# Antibody Fv variants against probable cold shock protein A

Target, a bacterial probable cold shock protein A: MAKGTVKWFNAEKGFGFIEPEDGSADVFVHYSEINGDGFRYLEEDQVVEFEVGGGAKGTQALNVRVIR

Starting Fv: VH: EVQLVQSGAEVKKPGESLKISCKGSGYTLDNIMIGWVRQMPGKGLEWMGLIVPNWDETEYSPSFQGQVTISADKSITTAYLQWSSLKASDTAMYYCARNLNLSGLDDLSWGQGTLVTVSS VL: DIVMTQTPLSSPVTLGQPASISCRSSQSLQRRSGNRYLSWLQQRPGQPPRLLIYEASKRASGVPDRFSGSGAGTDFTLKISRVEAEDVGVYYCMQNYQSFATFGGGTKVEIK

This is the structural model for those sequences.
């Protein structure tokens, strides 16, 4: 389980990047991995918890949850 | 060793189409962003847009939205910048850059540039 | 859009003397994490740009320690402690705070 801050998120296209707290490289996030009801999106500067995992399309944030 | 090799210089006439390429090597496909930067003769740098090849997601600068198309073929680790109809004002040096819009590491790298000359 | 303003436009410097380049952004480049989304690039004559400094003050791999970056918020500075002949070129600040980058207008460093 990692923490990070949403750098930016394009709500229309459903993707963005998270800046990990530990200073590692920015991590791609797709809307399908955002936990929650209804319209799934993130906002700049939100603090999130997530897992870094691989998929068919490469490394991404998984099980993303806003905690701030 | 990360390398970005761009296609060669182009001399074109107004109204012609063009597709230039940026082939990468020495890196994995994970979390790779390829950006395109224009440098008009004697001028500074202008960001045009980016692509995330694994997801085929693009972002464009407002100044370039609808003016160019950015695409990629991840099977050959290549990004493209293309115009459907060139203008004389498109005369410039064009650079691709890896991870221009990312932070956290010093892994920004640049292609050698592609000079595009558009004149009648 | 975040506007990046560089000064001076030209910096003629005697070999071995220091140079200082200023960059101001129209809004803060510092996120809640404390990270500063400001980079410095060097473009030698006839070459593509090269990363010098990222996150305001971190030197990229292979960059000599005579280059240093500082600043926070909207005001950033690149310093070259002793200018050498190979340092001739144009220097750009760049923000990567947004989903798109913007660049300063550039500062030409030359030996007088």
């Amino acid at each position: 389980m990692a923490k990070g801050t949403v750098k930016w998120f394009n709500a229309e296209k459903g993707f963005g990047f998270i800046e990990p707290e530990d200073g590692s490289a920015d991590v791609f996030v797709h809307y399908s991995e955002i936990n929650g009801d209804g319209f799934r999106y993130l906002e700049e500067d939100q603090v999130v918890e997530f897992e870094v995992g691989g998929g068919a399309k490469g490394t991404q944030a998984l099980n993303v949850r806003v905690i701030r | 060793e990360v390398q970005l090799v761009q296609s060669g210089a182009e001399v074109k006439k107004p109204g012609e189409s063009l597709k230039i390429s940026c082939k990468g090597s020495g890196y994995t496909l994970d979390n790779i962003m390829i950006g395109w930067v224009r440098q008009m003769p004697g001028k500074g740098l202008e960001w045009m847009g980016l692509i995330v090849p694994n997801w085929d997601e693009t972002e464009y600068s407002p100044s370039f939205q609808g003016q160019v198309t950015i695409s990629a073929d991840k099977s050959i680790t290549t990004a493209y910048l293309q115009w459907s109809s060139l203008k004389a004002s498109d005369t410039a040096m064009y650079y691709c850059a890896r991870n221009l819009n990312l932070s956290g590491l010093d892994d920004l790298s640049w292609g050698q540039g592609t000079l595009v000359t558009v004149s009648s | 859009d975040i506007v990046m303003t560089q000064t001076p436009l030209s910096s003629p410097v005697t070999l071995g003397q220091p140079a200082s380049i200023s960059c101001r952004s129209s809004q803060s480049l510092q996120r809640r994490s404390g990270n500063r989304y400001l980079s410095w690039l060097q473009q030698r004559p006839g070459q593509p740009p090269r990363l010098l400094i990222y996150e305001a003050s971190k030197r990229a791999s292979g960059v000599p320690d005579r280059f240093s970056g500082s600043g926070a918020g909207t005001d950033f500075t690149l310093k070259i402690s002793r200018v050498e002949a190979e340092d001739v070129g144009v220097y750009y600040c760049m923000q990567n705070y947004q989903s798109f980058a913007t660049f300063g207008g550039g500062t030409k460093v030359e030996i007088k």

The site centred on an aromatic patch across the target's strands: Trp8, Phe15, Phe17 and Phe28. Around it lay Lys7, the acidic Glu19, Asp26, Glu44 and Asp45, and the stretch from Lys57 to Gln60. The heavy chain (HC) covered the phenylalanines, Asp26 and that stretch, while the light chain (LC) met Lys7, Trp8 and the other acids.

Binder residues carry HC or LC, and unprefixed residues belong to the target. Numbering is sequential along each chain. All structures and effects on binding were computed with a model, and none was measured. Each trial was compared with the parent, the best design up to that point.

## Trial 1: LC arginines 31 and 32 to glycine

Computed binding went down when both arginines became glycine. In CDR-L1, LC Arg31 had formed salt bridges with Glu44 and Asp45 and hydrogen-bonded to the Lys7 backbone, while LC Arg32 had bonded to the Asp45 backbone. LC Gly31 only grazed Glu19, and LC Gly32 made a backbone hydrogen bond to it, probably too little to replace the long, charged side chains.

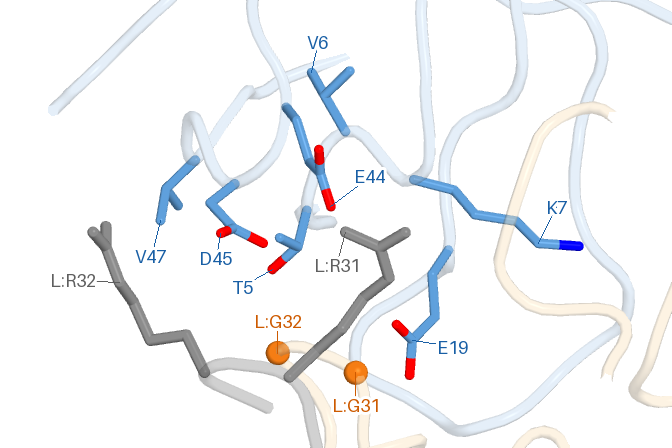
LC arginines 31 and 32 to glycine, with old side chains in gray, new residues in orange and target residues, including Lys7, Glu19, Glu44 and Asp45, in blue. Only one of the repeated predictions is pictured each time, with dashes for its possible hydrogen bonds; the text follows the consensus of the predictions, so the two can differ.

## Trial 2: HC tryptophan 55 to aspartate

The aspartate variant underperformed in silico. HC Trp55, in CDR-H2, had rested against Phe28, His30, Lys57 and Gln60. The variant could not be placed reliably, but a small, charged group was plausibly a poor substitute for a broad ring.

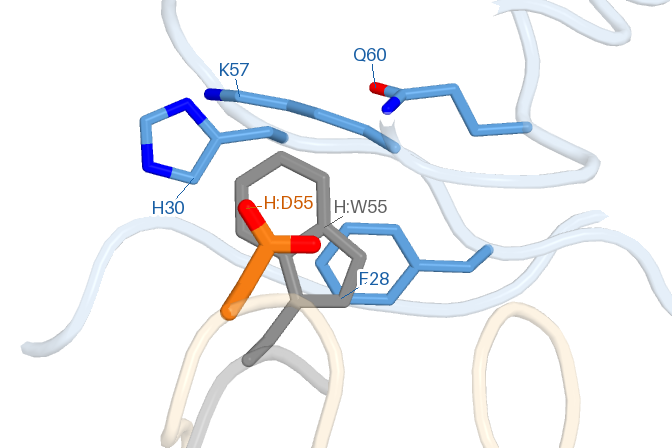
HC tryptophan 55 to aspartate, with Phe28, His30, Lys57 and Gln60.

## Trial 3: HC serine 103 to glutamate

With glutamate at this CDR-H3 position, the Fv was expected to be a weaker binder. The backbone hydrogen bond to Asp26 survived, but the one from the serine hydroxyl was lost, and HC Val52 came away from Phe17. A carboxylate so near Asp26 may have been repelled.

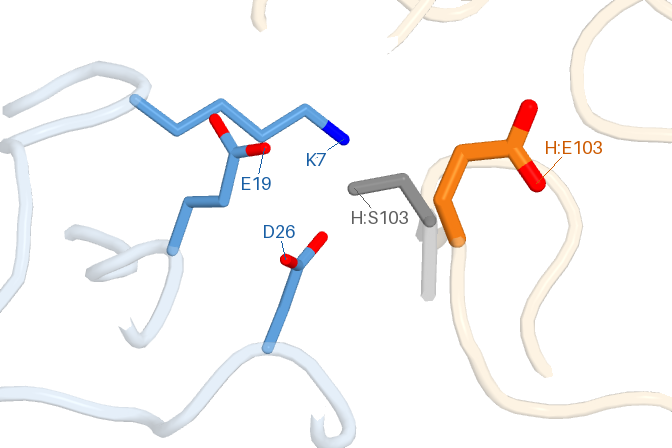
HC serine 103 to glutamate, with Lys7, Glu19 and Asp26.

## Trial 4: HC leucine 102 to threonine and LC arginine 31 to aspartate

Together, threonine and aspartate brought computed binding down. HC Leu102 had lain against Phe17 and Asp26, and LC Arg31 had paired with Glu44 and Asp45. The new geometry was uncertain. Charge reversal beside those acids was a likely liability, although the edits were not separated.

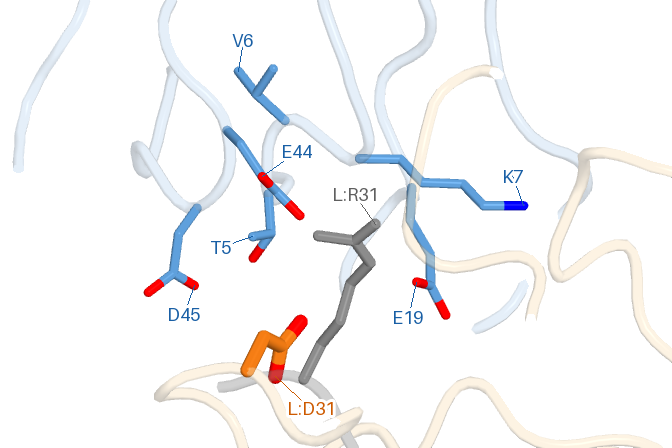
LC arginine 31 to aspartate, with Lys7, Glu19, Glu44 and Asp45.

## Trial 5: HC tryptophan 55 to leucine and HC glycine 104 to tyrosine

This pair underperformed the parent in silico. It removed the ring beside Phe28 and added bulk in CDR-H3, where HC Gly104 had only brushed Gly23 and Ser24. No dependable arrangement of the complex emerged, so neither edit could be singled out.

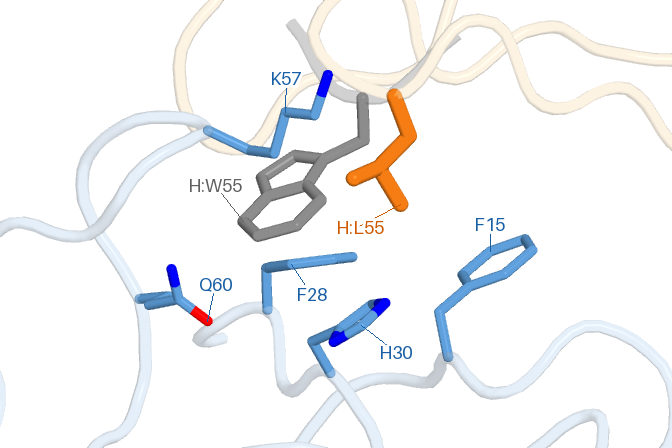
HC tryptophan 55 to leucine, with Phe28, His30, Lys57 and Gln60.

## Trial 6: HC leucine 102 to lysine

Computed binding went up with lysine, and this variant became the parent. The leucine had touched Phe17 and Asp26, whereas HC Lys102 kept only Asp26. Elsewhere, HC Leu105 left Ala25, LC Tyr37 stopped packing against Glu19, and LC Tyr97 lost its hydrogen bond to Glu44. These losses did not explain the gain. A positive charge near Asp26 may have helped, though no salt bridge appeared.

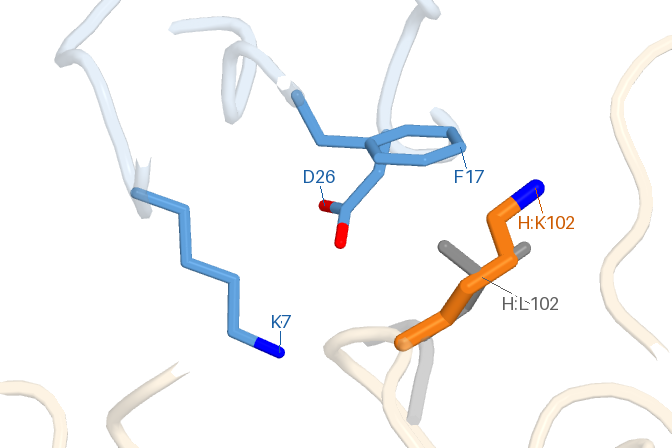
HC leucine 102 to lysine, with Lys7, Phe17 and Asp26.

## Trial 7: LC arginine 31 to lysine and LC alanine 101 to valine

The double variant outperformed the parent in silico, and both edits were carried forward. LC Lys31 gave up the arginine's salt bridges, but lay against Asp45 and hydrogen-bonded to the backbone of Val6 as well as Lys7. Neither alanine nor valine at LC position 101, in CDR-L3, touched the target steadily. HC Leu50 and the HC Asn101 backbone gained contact with Trp8, and HC Lys102 reached Phe17. The Fv may have settled better onto the aromatic patch, through either edit or both.

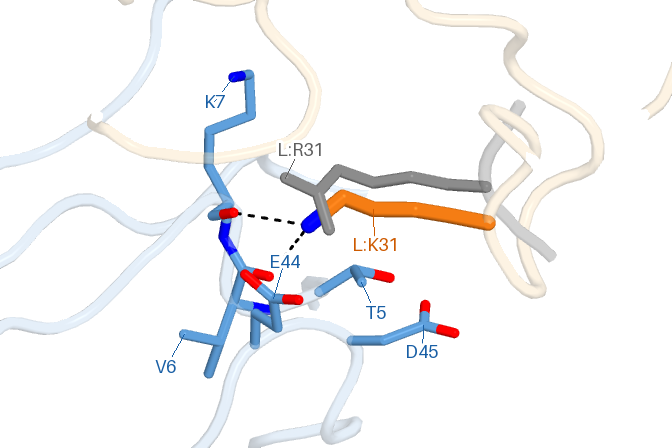
LC arginine 31 to lysine, with Val6, Lys7, Glu44 and Asp45.

## Trial 8: LC glutamine 98 to histidine

Histidine left computed binding about level and was not kept. Like the glutamine in this CDR-L3 position, it hydrogen-bonded to Glu44, and it also packed there. LC Lys31 gained a salt bridge to Glu44, but losses elsewhere, including HC Leu50 against Trp8, may have cancelled any benefit.

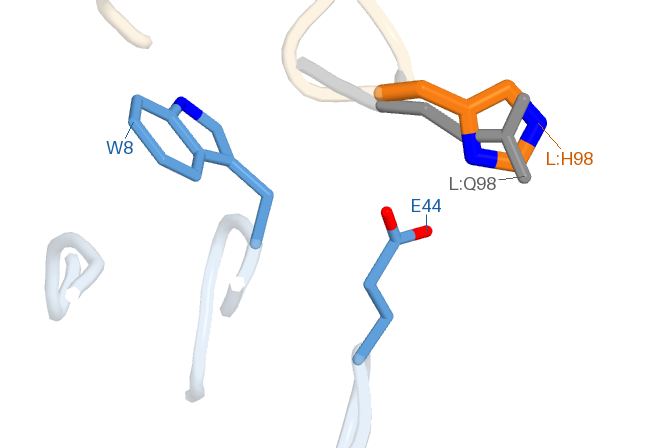
LC glutamine 98 to histidine, with Trp8 and Glu44.

## Trial 9: HC valine 52 to methionine

The methionine variant was expected to be a weaker binder. The longer CDR-H2 side chain added Phe15 to the valine's contacts with Phe17 and Phe28, yet HC Leu50 and HC Asn101 lost Trp8, and HC Glu57 lost Phe28. The extra bulk seemed to displace its neighbours.

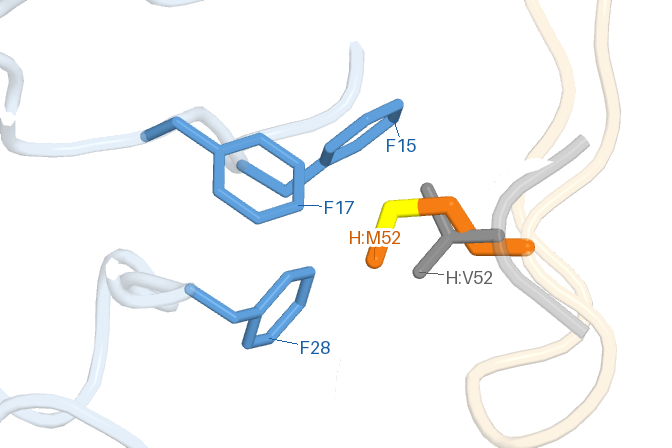
HC valine 52 to methionine, with Phe15, Phe17 and Phe28.

## Trial 10: HC tryptophan 55 to leucine

With leucine as the only edit, computed binding went down sharply. HC Leu55 still met Phe28 and Lys57 and picked up Phe15, but no longer reached Gln60. HC Asn31 and HC Val52 also lost their hold on Phe28. The broad indole probably supported the surrounding interface in a way that a smaller hydrophobic group could not.

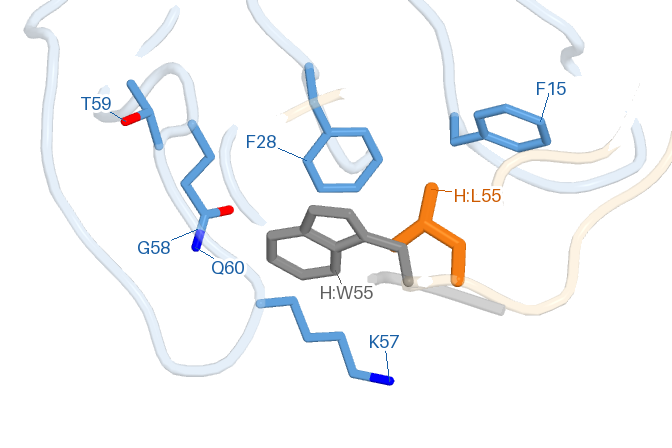
HC tryptophan 55 to leucine, with Phe15, Phe28, Lys57 and Gln60.

## Trial 11: HC asparagine 31 to leucine and HC asparagine 101 to tyrosine

The variant lacking both asparagines underperformed in silico by a wide margin. HC Asn31, in CDR-H1, had hydrogen-bonded to the Phe28 backbone, whereas leucine, with no polar group, found no lasting contact. HC Tyr101 kept the backbone bond to Lys7 but traded the one to Trp8 for packing. Packing against Trp8, Asn10 and Thr59 was lost elsewhere. The missing hydrogen bonds may have mattered, but each edit's share was unknown.

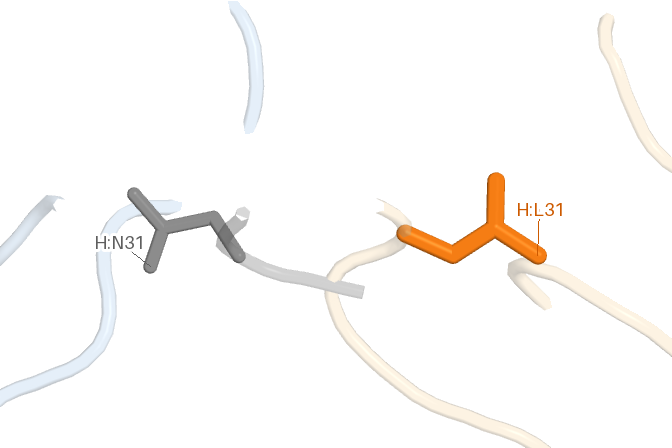
HC asparagine 31 to leucine, with the old binder overlaid on the new pose and no target residue near enough to draw.

## Trial 12: HC aspartate 30 to histidine

Histidine at this CDR-H1 position lowered computed binding. HC Asp30 had sat against Gly58 and Thr59, hydrogen-bonding to the threonine's backbone and side chain. The histidine retained only Gly58, and HC Lys102 slipped off Phe17. Losing the bonds to Thr59 was the likeliest cause.

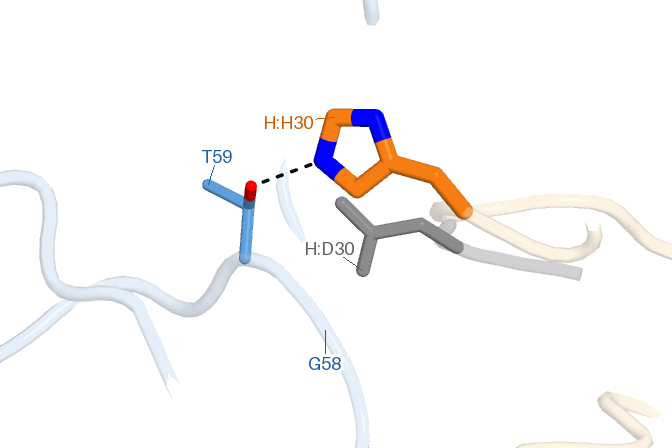
HC aspartate 30 to histidine, with Gly58 and Thr59.

## Trial 13: LC tyrosine 37 to arginine

Arginine here was expected to make a weaker binder. LC Tyr37, in CDR-L1, had leaned on Lys7 and hydrogen-bonded to Glu19. The arginine formed a salt bridge with Glu19 but left Lys7, while HC Met33, HC Leu50 and HC Asn101 all lost contacts with Trp8. The new charge pair apparently did not repay that disruption.

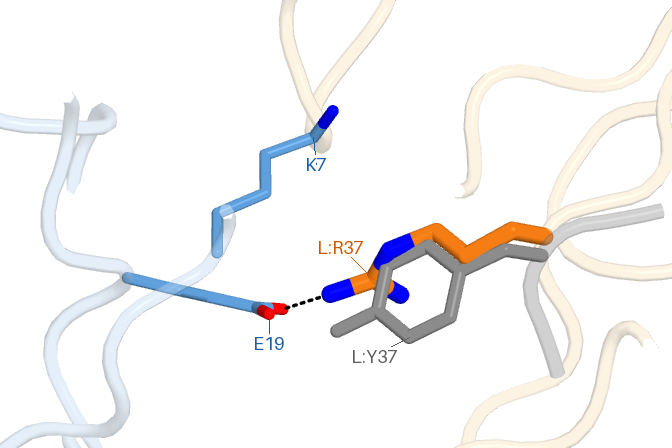
LC tyrosine 37 to arginine, with Lys7 and Glu19.

## Trial 14: LC lysine 31 to tyrosine

Tyrosine underperformed the parent's lysine in silico. It preserved the contact with Asp45 and the bond to the Lys7 backbone, and it added Thr5, but the bond to the Val6 backbone disappeared. That loss, or the removal of a positive charge near Glu44 and Asp45, may have been responsible.

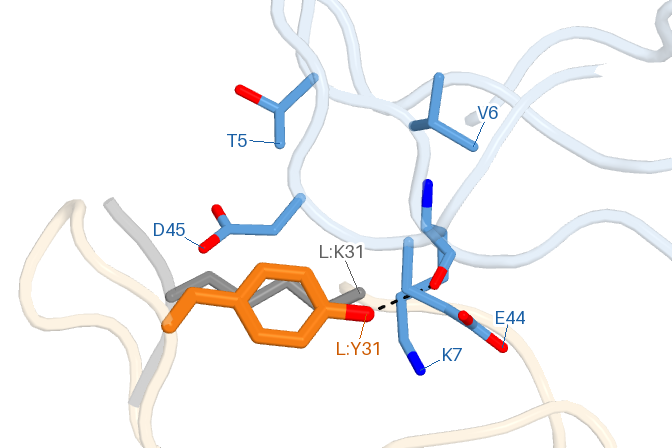
LC lysine 31 to tyrosine, with Thr5, Val6, Lys7 and Asp45.

## Trial 15: HC aspartate 30 to valine

Computed binding went down with valine. Its side chain could not reproduce the aspartate's hydrogen bonds and scarcely reached Thr59. The adjacent HC Asn31 also lost its bond to the Phe28 backbone, suggesting that the aspartate helped position the loop.

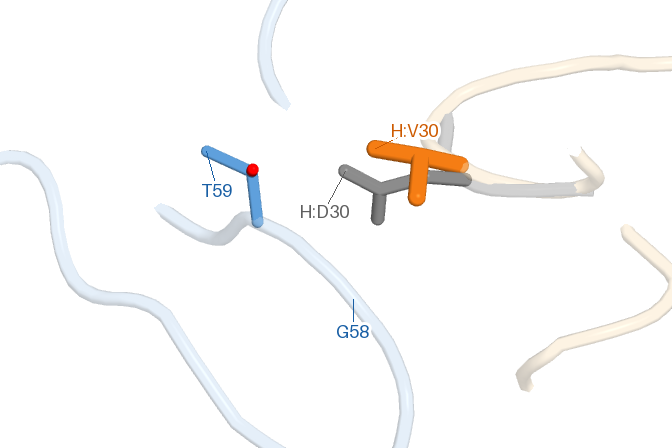
HC aspartate 30 to valine, with Gly58 and Thr59.

## Trial 16: HC aspartate 30 to lysine

The lysine variant was expected to bind more weakly. HC Lys30 stretched along Ala56, Lys57 and Gly58 without bonding to Thr59, and HC Asn31 switched its hydrogen bond from Phe28 to Thr59. As with histidine and valine, contact alone seemed unable to replace the aspartate's hydrogen bonds.

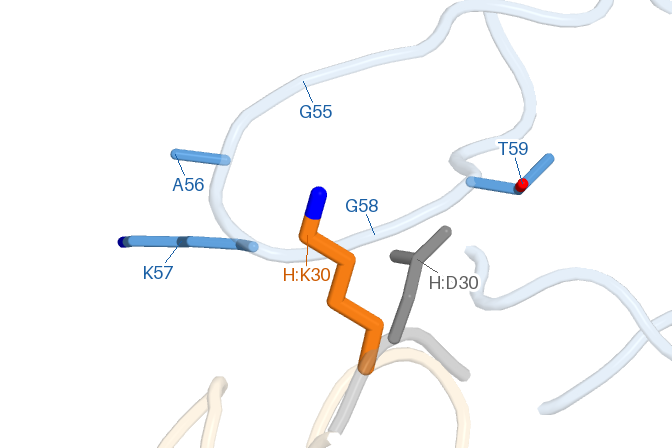
HC aspartate 30 to lysine, with Ala56, Lys57, Gly58 and Thr59.

## Trial 17: HC glutamate 57 to alanine

Alanine roughly matched the parent in silico, so the glutamate stayed. The shortened CDR-H2 side chain still touched Phe15, though no longer Phe28. The carboxylate and the extra reach appeared to contribute little overall.

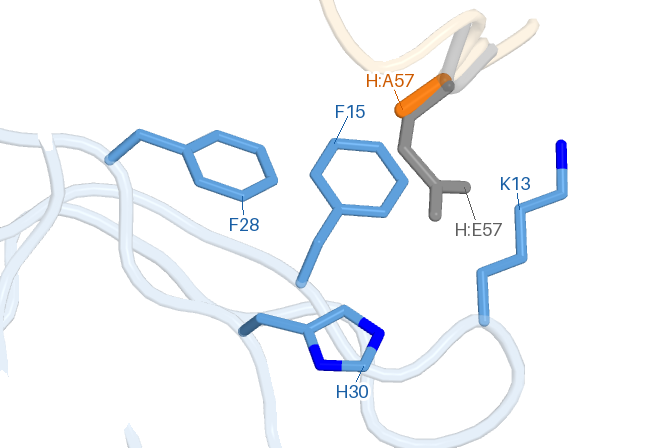
HC glutamate 57 to alanine, with Lys13, Phe15, Phe28 and His30.

## Trial 18: HC methionine 33 to leucine

Leucine outperformed methionine in silico and was kept. In CDR-H1, HC Met33 had touched Trp8 and Phe17, whereas HC Leu33 touched only Phe17. HC Leu50 and HC Val52 now reached Phe15, although HC Glu57 left Phe28 and HC Asn101 lost its backbone bond to Lys7. The shorter, branched side chain may have let its neighbours fit the aromatic patch more closely.

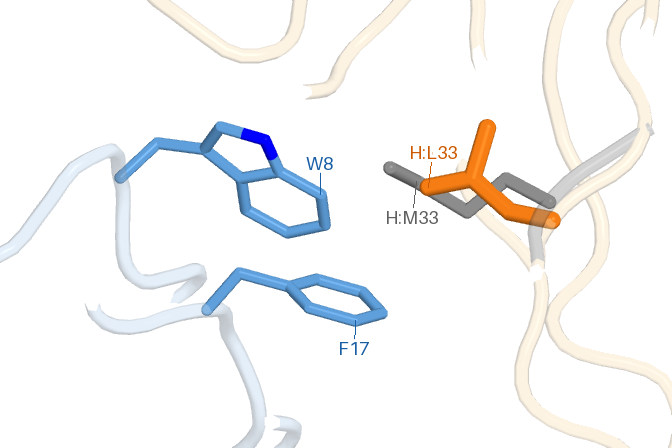
HC methionine 33 to leucine, with Trp8 and Phe17.

## The resulting design and what the predictions favored

The best design combined HC methionine 33 to leucine, HC leucine 102 to lysine, LC arginine 31 to lysine and LC alanine 101 to valine. It was expected to be a far stronger binder than the starting Fv, and its interface was predicted with confidence.

Final Fv: VH: EVQLVQSGAEVKKPGESLKISCKGSGYTLDNILIGWVRQMPGKGLEWMGLIVPNWDETEYSPSFQGQVTISADKSITTAYLQWSSLKASDTAMYYCARNLNKSGLDDLSWGQGTLVTVSS VL: DIVMTQTPLSSPVTLGQPASISCRSSQSLQKRSGNRYLSWLQQRPGQPPRLLIYEASKRASGVPDRFSGSGAGTDFTLKISRVEAEDVGVYYCMQNYQSFVTFGGGTKVEIK

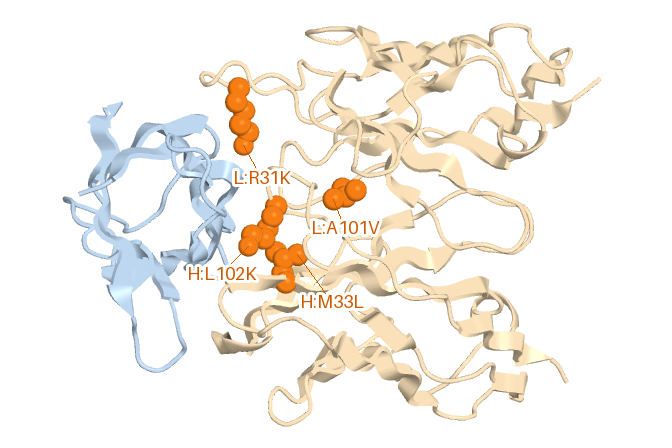
The whole final complex, with the target in pale blue, the binder in pale orange and side chains that differ from the start as orange spheres.

Over the aromatic patch, the predictions favored a large ring at HC Trp55, spanning Phe28, Lys57 and Gln60, alongside the compact, branched HC Leu33 and HC Val52. Methionine did less well at both of the latter positions, despite touching more of the target itself.

Around the patch, they favored specific hydrogen bonds: HC Asp30 to Thr59, HC Ser103 to Asp26 and LC Tyr37 to Glu19. Keeping HC Asn31 and HC Asn101 was also preferred, though they were tested only together. Near the target's acids they favored positive side chains, with HC Lys102 beside Asp26 and LC Lys31 beside Asp45, although the latter's advantage over arginine was never separated from LC Val101. HC position 57 tolerated alanine, and LC position 98 tolerated histidine.

The predictions argued against shrinking HC Trp55, replacing HC Asp30, stripping LC positions 31 and 32 to glycine, or placing new acids beside the target's own. They also disfavored added packing or salt bridges that came at the expense of neighbouring contacts with Trp8 and Phe28.